Student: The target is ribose 5-phosphate isomerase B from Bacteria candidate phyla.

Target sequence: MLYLGADHRGFALKESLKRYLAKQGVAFEDLGAASLVPGDDYVDYGLAVAKAVANDPEAHKGVLICGSGIGMSIVANKIKGARAALVTELRQAVAARTDDDSNVLVLEADATTPDRGIEIAEKWLNTSFSGAESHQRRLDKIKELEEGSFC

Starting minibinder: QPPPFPGFSPEERFEKIKIQALHALRLLRDYPASDESAEGRAVRAWIDATRRELGALWDEAYRLVQ

The predicted pose of the binder on its target:
């Protein structure tokens, strides 16, 4: 399942992305905001999406959008099982998937045109994890850290 | 009086106006005025708020280049 979330800064890009995904026949659930809420807190949407992804991190994905993308990245990465990647370039969308099996994409609405944001999201959603031993080994270390085994 | 994004040059401020205008234009194309859905109404509310914000940003940027 794909989950979407955005604060007031990311609202327009989220709605453009929803229209695109609907036209492509991609199922999604919008966890908010459903309308413009001036001054809302990205933490609320970031937490909702990251928790939904973490319920099944191998099957669920999320897209989070705020002004700079920094806050959404921070919040999502505090949730065990969520691996959030802030992506501003197409090559990063590929690497975030192939190398790191990111399950949450974060977009910077303040500096991203609607066409560019959709292009990044499409590339990210359609790129598979490599399965390479070295990539999986690094993910296993991150999982150990989240469980406290590594420290 | 919370500051806007401090450290932005006039060029950076005009770039922000451009990006917001591109978001508005895409939404206007995808959600015509005849769209009475909940999504269509939410988009139009965003456009109304954004139009006012863009006007204020333009006025501020214009003052900085005089």
């Amino acid at each position: 399942m794909l989950y979407l979330g955005a604060d007031h800064r990311g609202f327009a890009l989220k709605e453009s992305l929803k229209r695109y995904l609907a036209k492509q026949g991609v199922a999604f659930e919008d966890l908010g905001a459903a309308s413009l809420v001036p001054g809302d807190d990205y933490v609320d949407y970031g937490l909702a999406v990251a928790k939904a992804v973490a319920n099944d991190p191998e099957a669920h994905k999320g897209v989070l959008i705020c002004g700079s993308g920094i806050g959404m990245s921070i919040v999502a990465n505090k949730i065990k099982g969520a691996r959030a990647a802030l992506v501003t370039e197409l090559r990063q969308a590929v690497a975030a998937r192939t190398d790191d099996d990111s399950n949450v994409l974060v977009l910077e609405a303040d500096a991203t045109t609607p066409d560019r944001g959709i292009e990044i999201a499409e590339k990210w959603l359609n790129t598979s994890f490599s399965g390479a031993e070295s990539h999986q080994r690094r993910l296993d270390k991150i999982k150990e850290l989240e469980e406290g085994s590594f420290c | 009086q919370p500051p806007p994004f401090p450290g932005f040059s006039p060029e950076e401020r005009f770039e922000k106006i451009k990006i917001q205008a591109l978001h508005a234009l895409r939404l206007l194309r995808d959600y015509p005025a005849s769209d009475e859905s909940a999504e269509g109404r939410a988009v139009r509310a965003w456009i109304d708020a954004t139009r006012r914000e863009l006007g204020a940003l333009w006025d501020e940027a214009y003052r900085l280049v005089q």

All structures and binding effects here are computed, not measured. What does K16R do to the binder?

Tutor: It is predicted to be tolerated. Lys16, in helix 1, only grazes the target's Asp110, whereas arginine forms a salt bridge with it and a hydrogen bond to its backbone. The charges match, but bring no clear gain, so Lys16 stays.

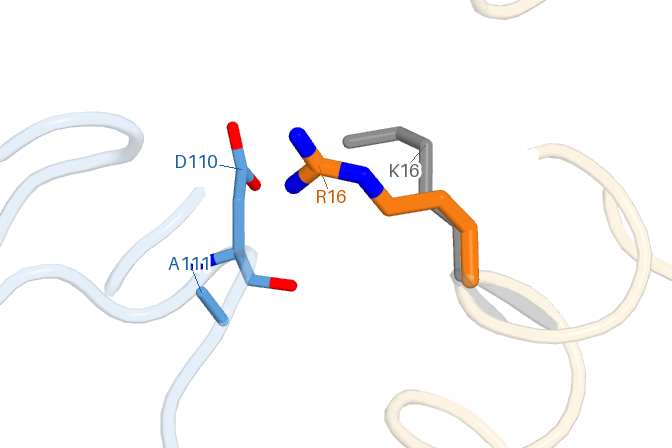
K16R beside target Asp110 and Ala111, with the old side chain gray, the new one orange and target residues blue. In every panel, a dashed line is a polar contact in that particular model; some don't hold up in repeat predictions, and the text doesn't count them.

Student: What about F5M?

Tutor: That is predicted to be severely damaging. The binder's Phe5 lies in a loop against target Arg9, and with methionine no reliable complex emerges. A flexible chain may be a poor substitute for a flat ring against arginine. Phe5 is kept.

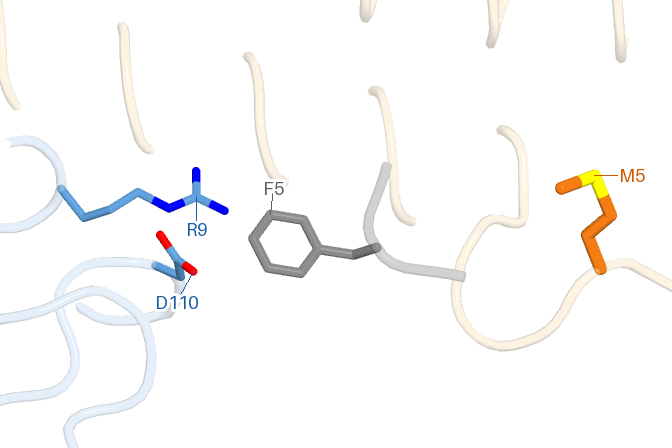
F5M laid onto the earlier pose, near target Arg9 and Asp110.

Student: And I19V?

Tutor: The prediction is again strongly damaging. Ile19, in helix 1, rests against target Asp110 and Ala111, while the valine variant has no dependable placement. Losing a single carbon may spoil a close fit, so isoleucine remains.

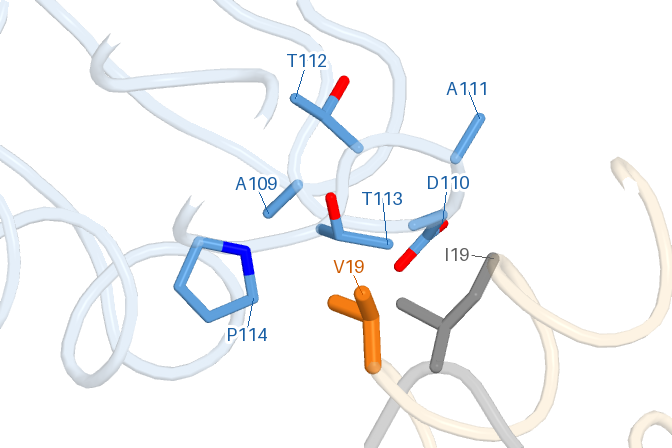
I19V beside the target stretch from Ala109 to Pro114.

Student: How does D30N/Y31R fare?

Tutor: The pair is predicted to be very damaging and is dropped. Binder Asp30, at the end of helix 1, and Tyr31, just beyond, both contact target Arg19. The variant's binding mode is uncertain. Removing a negative charge and adding a positive one beside arginine could be unfavorable, though neither mutation is isolated.

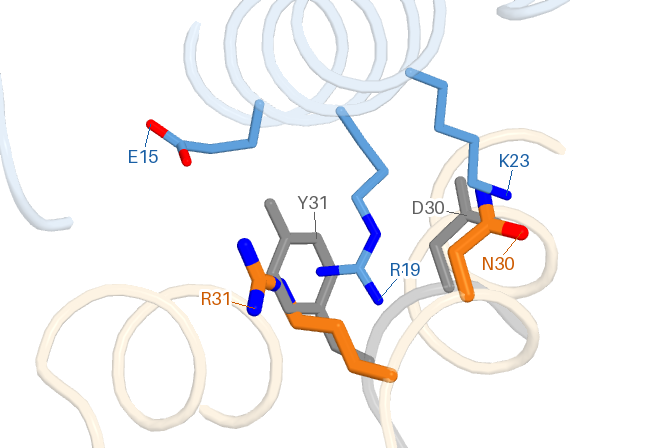
D30N/Y31R laid onto the earlier pose, near target Glu15, Arg19 and Lys23.

Student: What happens with R26Y?

Tutor: It is predicted to be advantageous and joins the working design. In helix 1, Arg26 touches target Ser16, Pro114 and Ile118 and forms a salt bridge with Asp115. Tyrosine lies against Pro114 and hydrogen-bonds to Asp115, and its ring may suit the proline surface. Elsewhere, binder Asp30 gains a salt bridge to target Lys23 and binder Trp46 a hydrogen bond to the target's His8 backbone, so the benefit need not be local.

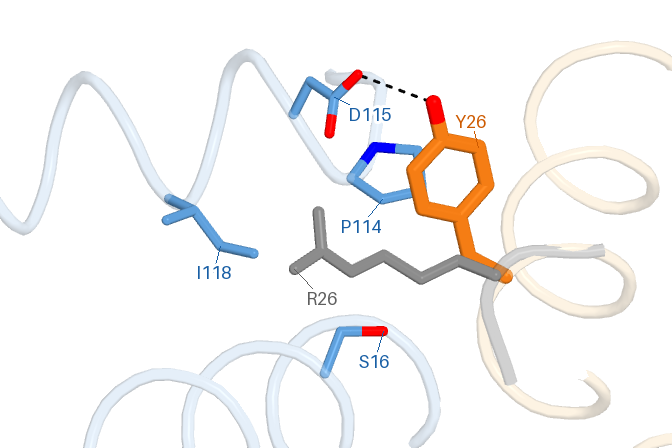
R26Y among target Ser16, Pro114, Asp115 and Ile118.

Student: What does A42V do in helix 2?

Tutor: The model has it as tolerated. Ala42 touches target Ser35, and valine also reaches Phe11. There seems to be room for a larger nonpolar group but little reward, so the working design keeps alanine.

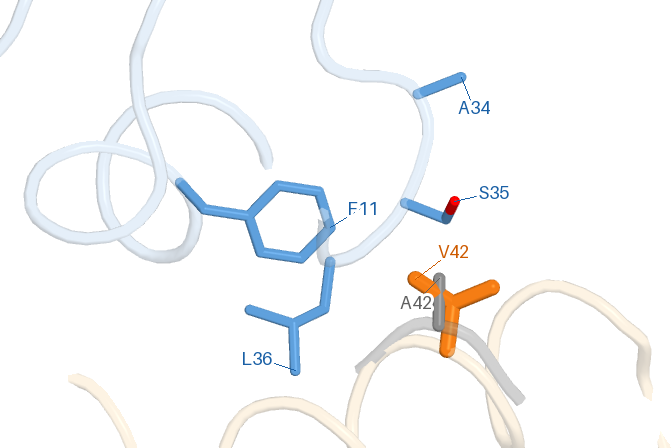
A42V near target Phe11, Ala34, Ser35 and Leu36.

Student: And W46M, in the same helix?

Tutor: A heavily damaging effect is predicted, so Trp46 stays. Tryptophan covers target Phe11 and Ala12 and hydrogen-bonds to the His8 backbone, while methionine keeps only Ala12. It has neither the broad ring nor the hydrogen-bond donor, which probably matters. The binder's Glu39 also ends up near the like-charged target Glu15.

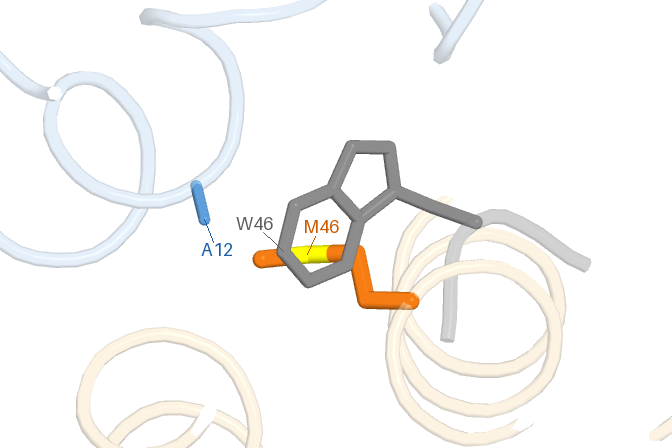
W46M beside target Ala12, with the old binder laid onto the new pose.

Student: What comes of I19F/A42S?

Tutor: Together they are predicted to be strongly damaging and are discarded. Binder Ile19 now contacts target Asp110, Ala111 and Thr113, and binder Ala42 meets Ser35, but the variant cannot be placed reliably. A ring may fit position 19 poorly, although the serine could contribute.

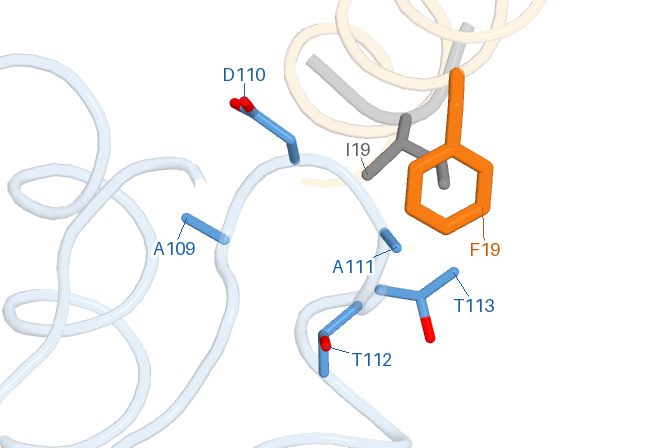
I19F beside the target stretch from Ala109 to Thr113.

Student: How about D30E/A38P?

Tutor: This step is predicted to be advantageous, and both mutations are carried forward. Like aspartate, Glu30 forms salt bridges with target Arg19 and Lys23, and its backbone now hydrogen-bonds to Arg19. Position 38, early in helix 2, has no lasting target contact before or after. A longer acid or a stiffer helix start might help, but their effects cannot be separated.

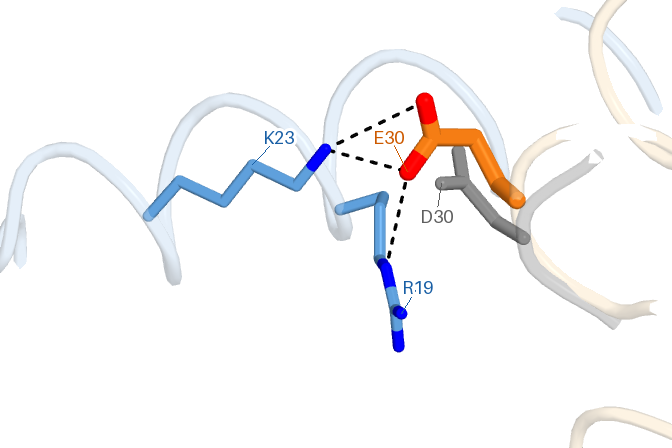
D30E with target Arg19 and Lys23.

Student: What is the result of V43F?

Tutor: It is computed to be severely damaging. Val43, in helix 2, only brushes target Phe11 and Glu15, yet phenylalanine leaves no convincing complex. Light contact need not mean spare room, and the ring may crowd the interface or the binder itself. Valine stays.

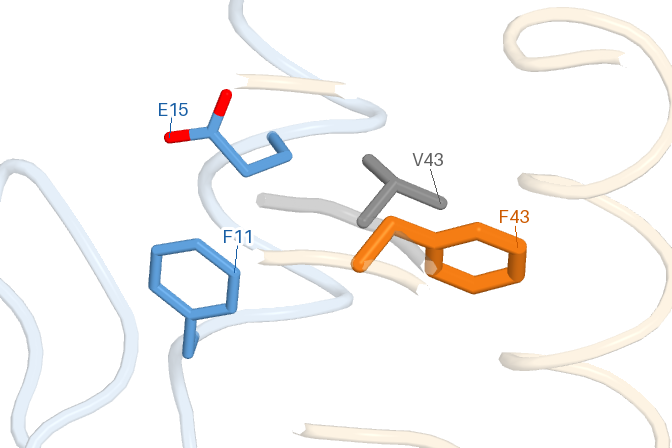
V43F near target Phe11 and Glu15.

Student: And F5M/I19Y/A45L/E53H?

Tutor: The set is predicted to be highly damaging and is not kept. In the working design, Phe5 contacts target Asp110, and Ile19 meets Asp110 and Ala111. From helix 2, Ala45 grazes target Leu36 and Glu53 forms a salt bridge with Arg9. The variant has no trustworthy pose. F5M was damaging alone and may suffice, so the others cannot be judged individually.

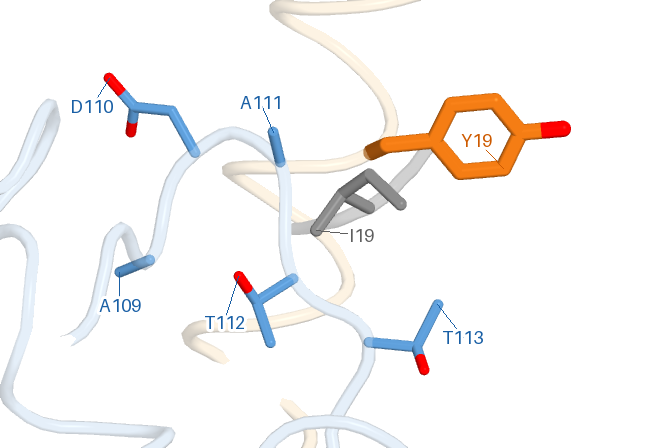
I19Y laid onto the earlier pose, beside target Ala109 through Thr113.

Student: What does K16R/E30D/A42G/E53Q give?

Tutor: It comes out as tolerated in the prediction, leaving the working design unchanged. Binder Arg16 stays at the fringe, Asp30 keeps the salt bridges to target Arg19 and Lys23, and Gly42 trades target Ser35 for faint contact with Phe11 and Leu36. Binder Gln53 loses the bridge to target Arg9, which therefore looks dispensable here.

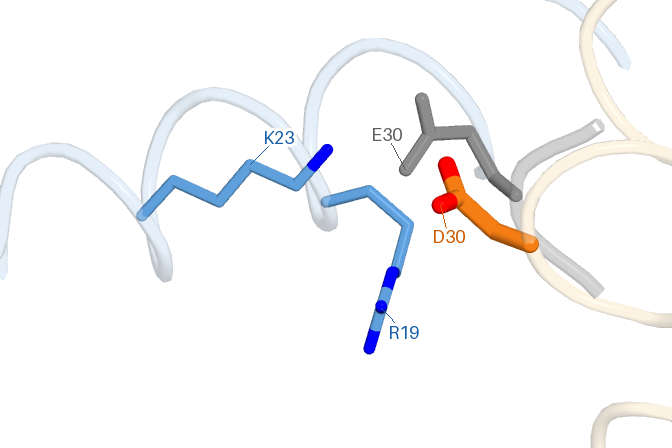
E30D with target Arg19 and Lys23.

Student: What about L22I/Y31F?

Tutor: These are also predicted to be tolerated, and are not adopted. In helix 1, Ile22 sits more closely against target Thr113 and Pro114 than leucine does. Binder Phe31 lies against target Arg19 as tyrosine does, suggesting that the hydroxyl is unnecessary.

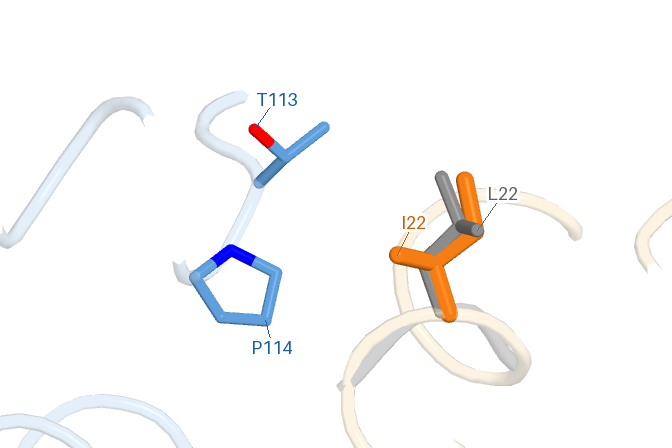
L22I beside target Thr113 and Pro114.

Student: And K16R/G40A?

Tutor: The pair is predicted to be advantageous and enters the working design. Arg16 only skims target Glu108, Asp110 and Ala111, much like lysine, and position 40 has no steady target contact with either residue. Binder Ile19 regains target Thr113, but the contacts explain little. Alanine may stabilize helix 2 better than glycine, though G40A is never tested alone.

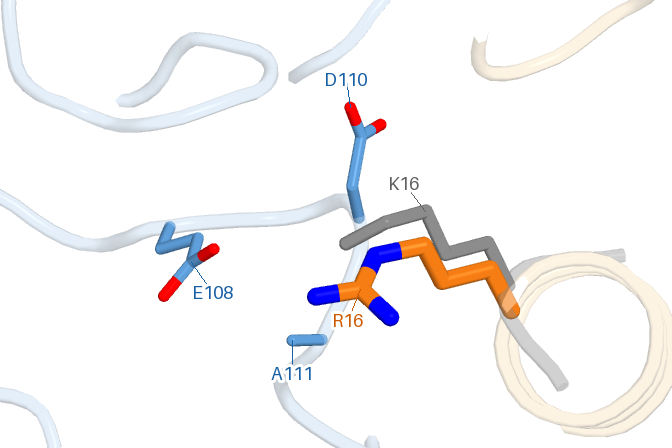
K16R near target Glu108, Asp110 and Ala111.

Student: How does L22M/L54M/A56P/E60R turn out?

Tutor: An advantageous effect is predicted, and the whole set is kept. Met22 touches target Thr113 and Pro114, as leucine does. Positions 54 in helix 2, 56 in the following loop and 60 in helix 3 make no persistent target contact. Binder Gln20 gains a hydrogen bond to the target's Asp110 backbone, while other contacts fade, so no single cause is evident.

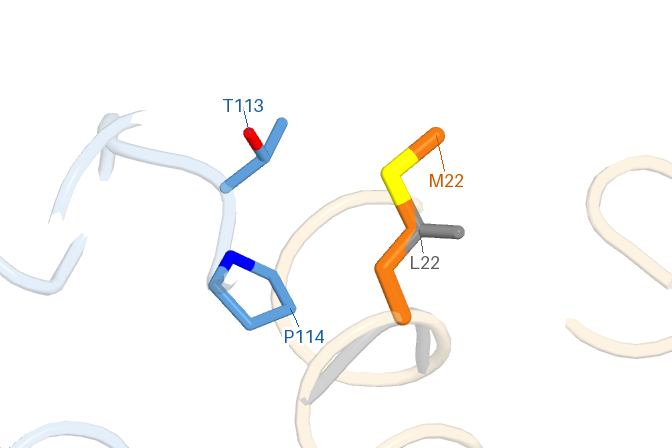
L22M beside target Thr113 and Pro114.

Student: What does M22T/W46Q do?

Tutor: It is predicted to be strongly damaging and is set aside. Binder Thr22 keeps target Pro114 but loses Thr113. Binder Gln46 touches target Phe11, Ser35 and Leu36, but gives up Ala12 and the hydrogen bond to His8. This echoes W46M and points to the lost tryptophan, though threonine may share responsibility.

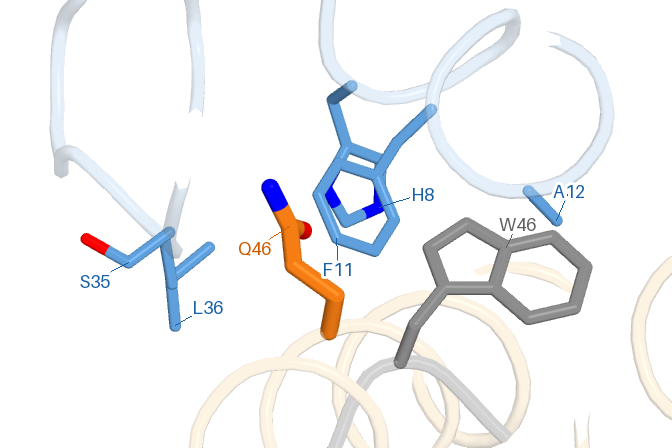
W46Q among target His8, Phe11, Ala12, Ser35 and Leu36.

Student: And M22L/Y26R/E36D/R60E?

Tutor: The combination is predicted to be tolerated, so the working design stands. Binder Leu22 keeps target Thr113 and Pro114. Binder Arg26 covers target Ser16, Pro114 and Ile118 as tyrosine now does, and adds a salt bridge with Asp115. Loop position 36 and position 60 still have no regular target contact. Tyrosine's earlier advantage may thus depend on the surrounding sequence.

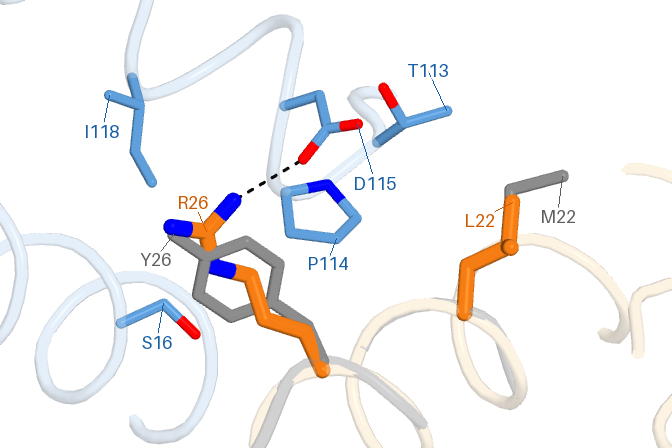
Y26R and M22L near target Ser16, Thr113, Pro114, Asp115 and Ile118.

Student: Which design is best overall?

Tutor: The one carrying K16R/L22M/Y26 in place of arginine, with D30E/A38P/G40A/L54M/A56P/E60R. It is predicted to be far better than the start, with a confidently modelled interface.

Final sequence: QPPPFPGFSPEERFERIKIQAMHALYLLREYPASDESPEARAVRAWIDATRREMGPLWDRAYRLVQ

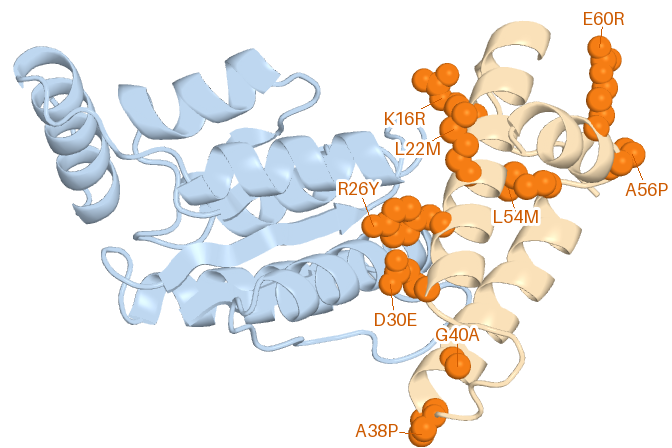
The final complex, with the target pale blue, the binder pale orange and side chains that differ from the start as orange spheres.

Student: What does this target want from a binder?

Tutor: The predictions favor keeping Phe5 near target Asp110, Ile19 against Ala111 and Thr113, and Trp46 over Phe11 and Ala12 with its hydrogen bond to the His8 backbone. Binder His23, which hydrogen-bonds to the target's Thr112 backbone, and Leu27, against target Ala12, Glu15 and Ser16, are also central in the model, though never varied.

They also favor an acid at binder position 30 facing target Arg19 and Lys23, with an aromatic ring at 31. Near target Pro114, position 22 accepts methionine, leucine or isoleucine, and position 26 accepts tyrosine or arginine. Position 42 allows small side chains.

The predictions argue against replacing Phe5, Ile19 or Trp46, putting a bulky ring at 43, or shifting positions 30 and 31 together toward positive charge. Extra salt bridges or closer contacts do not by themselves ensure better predicted binding.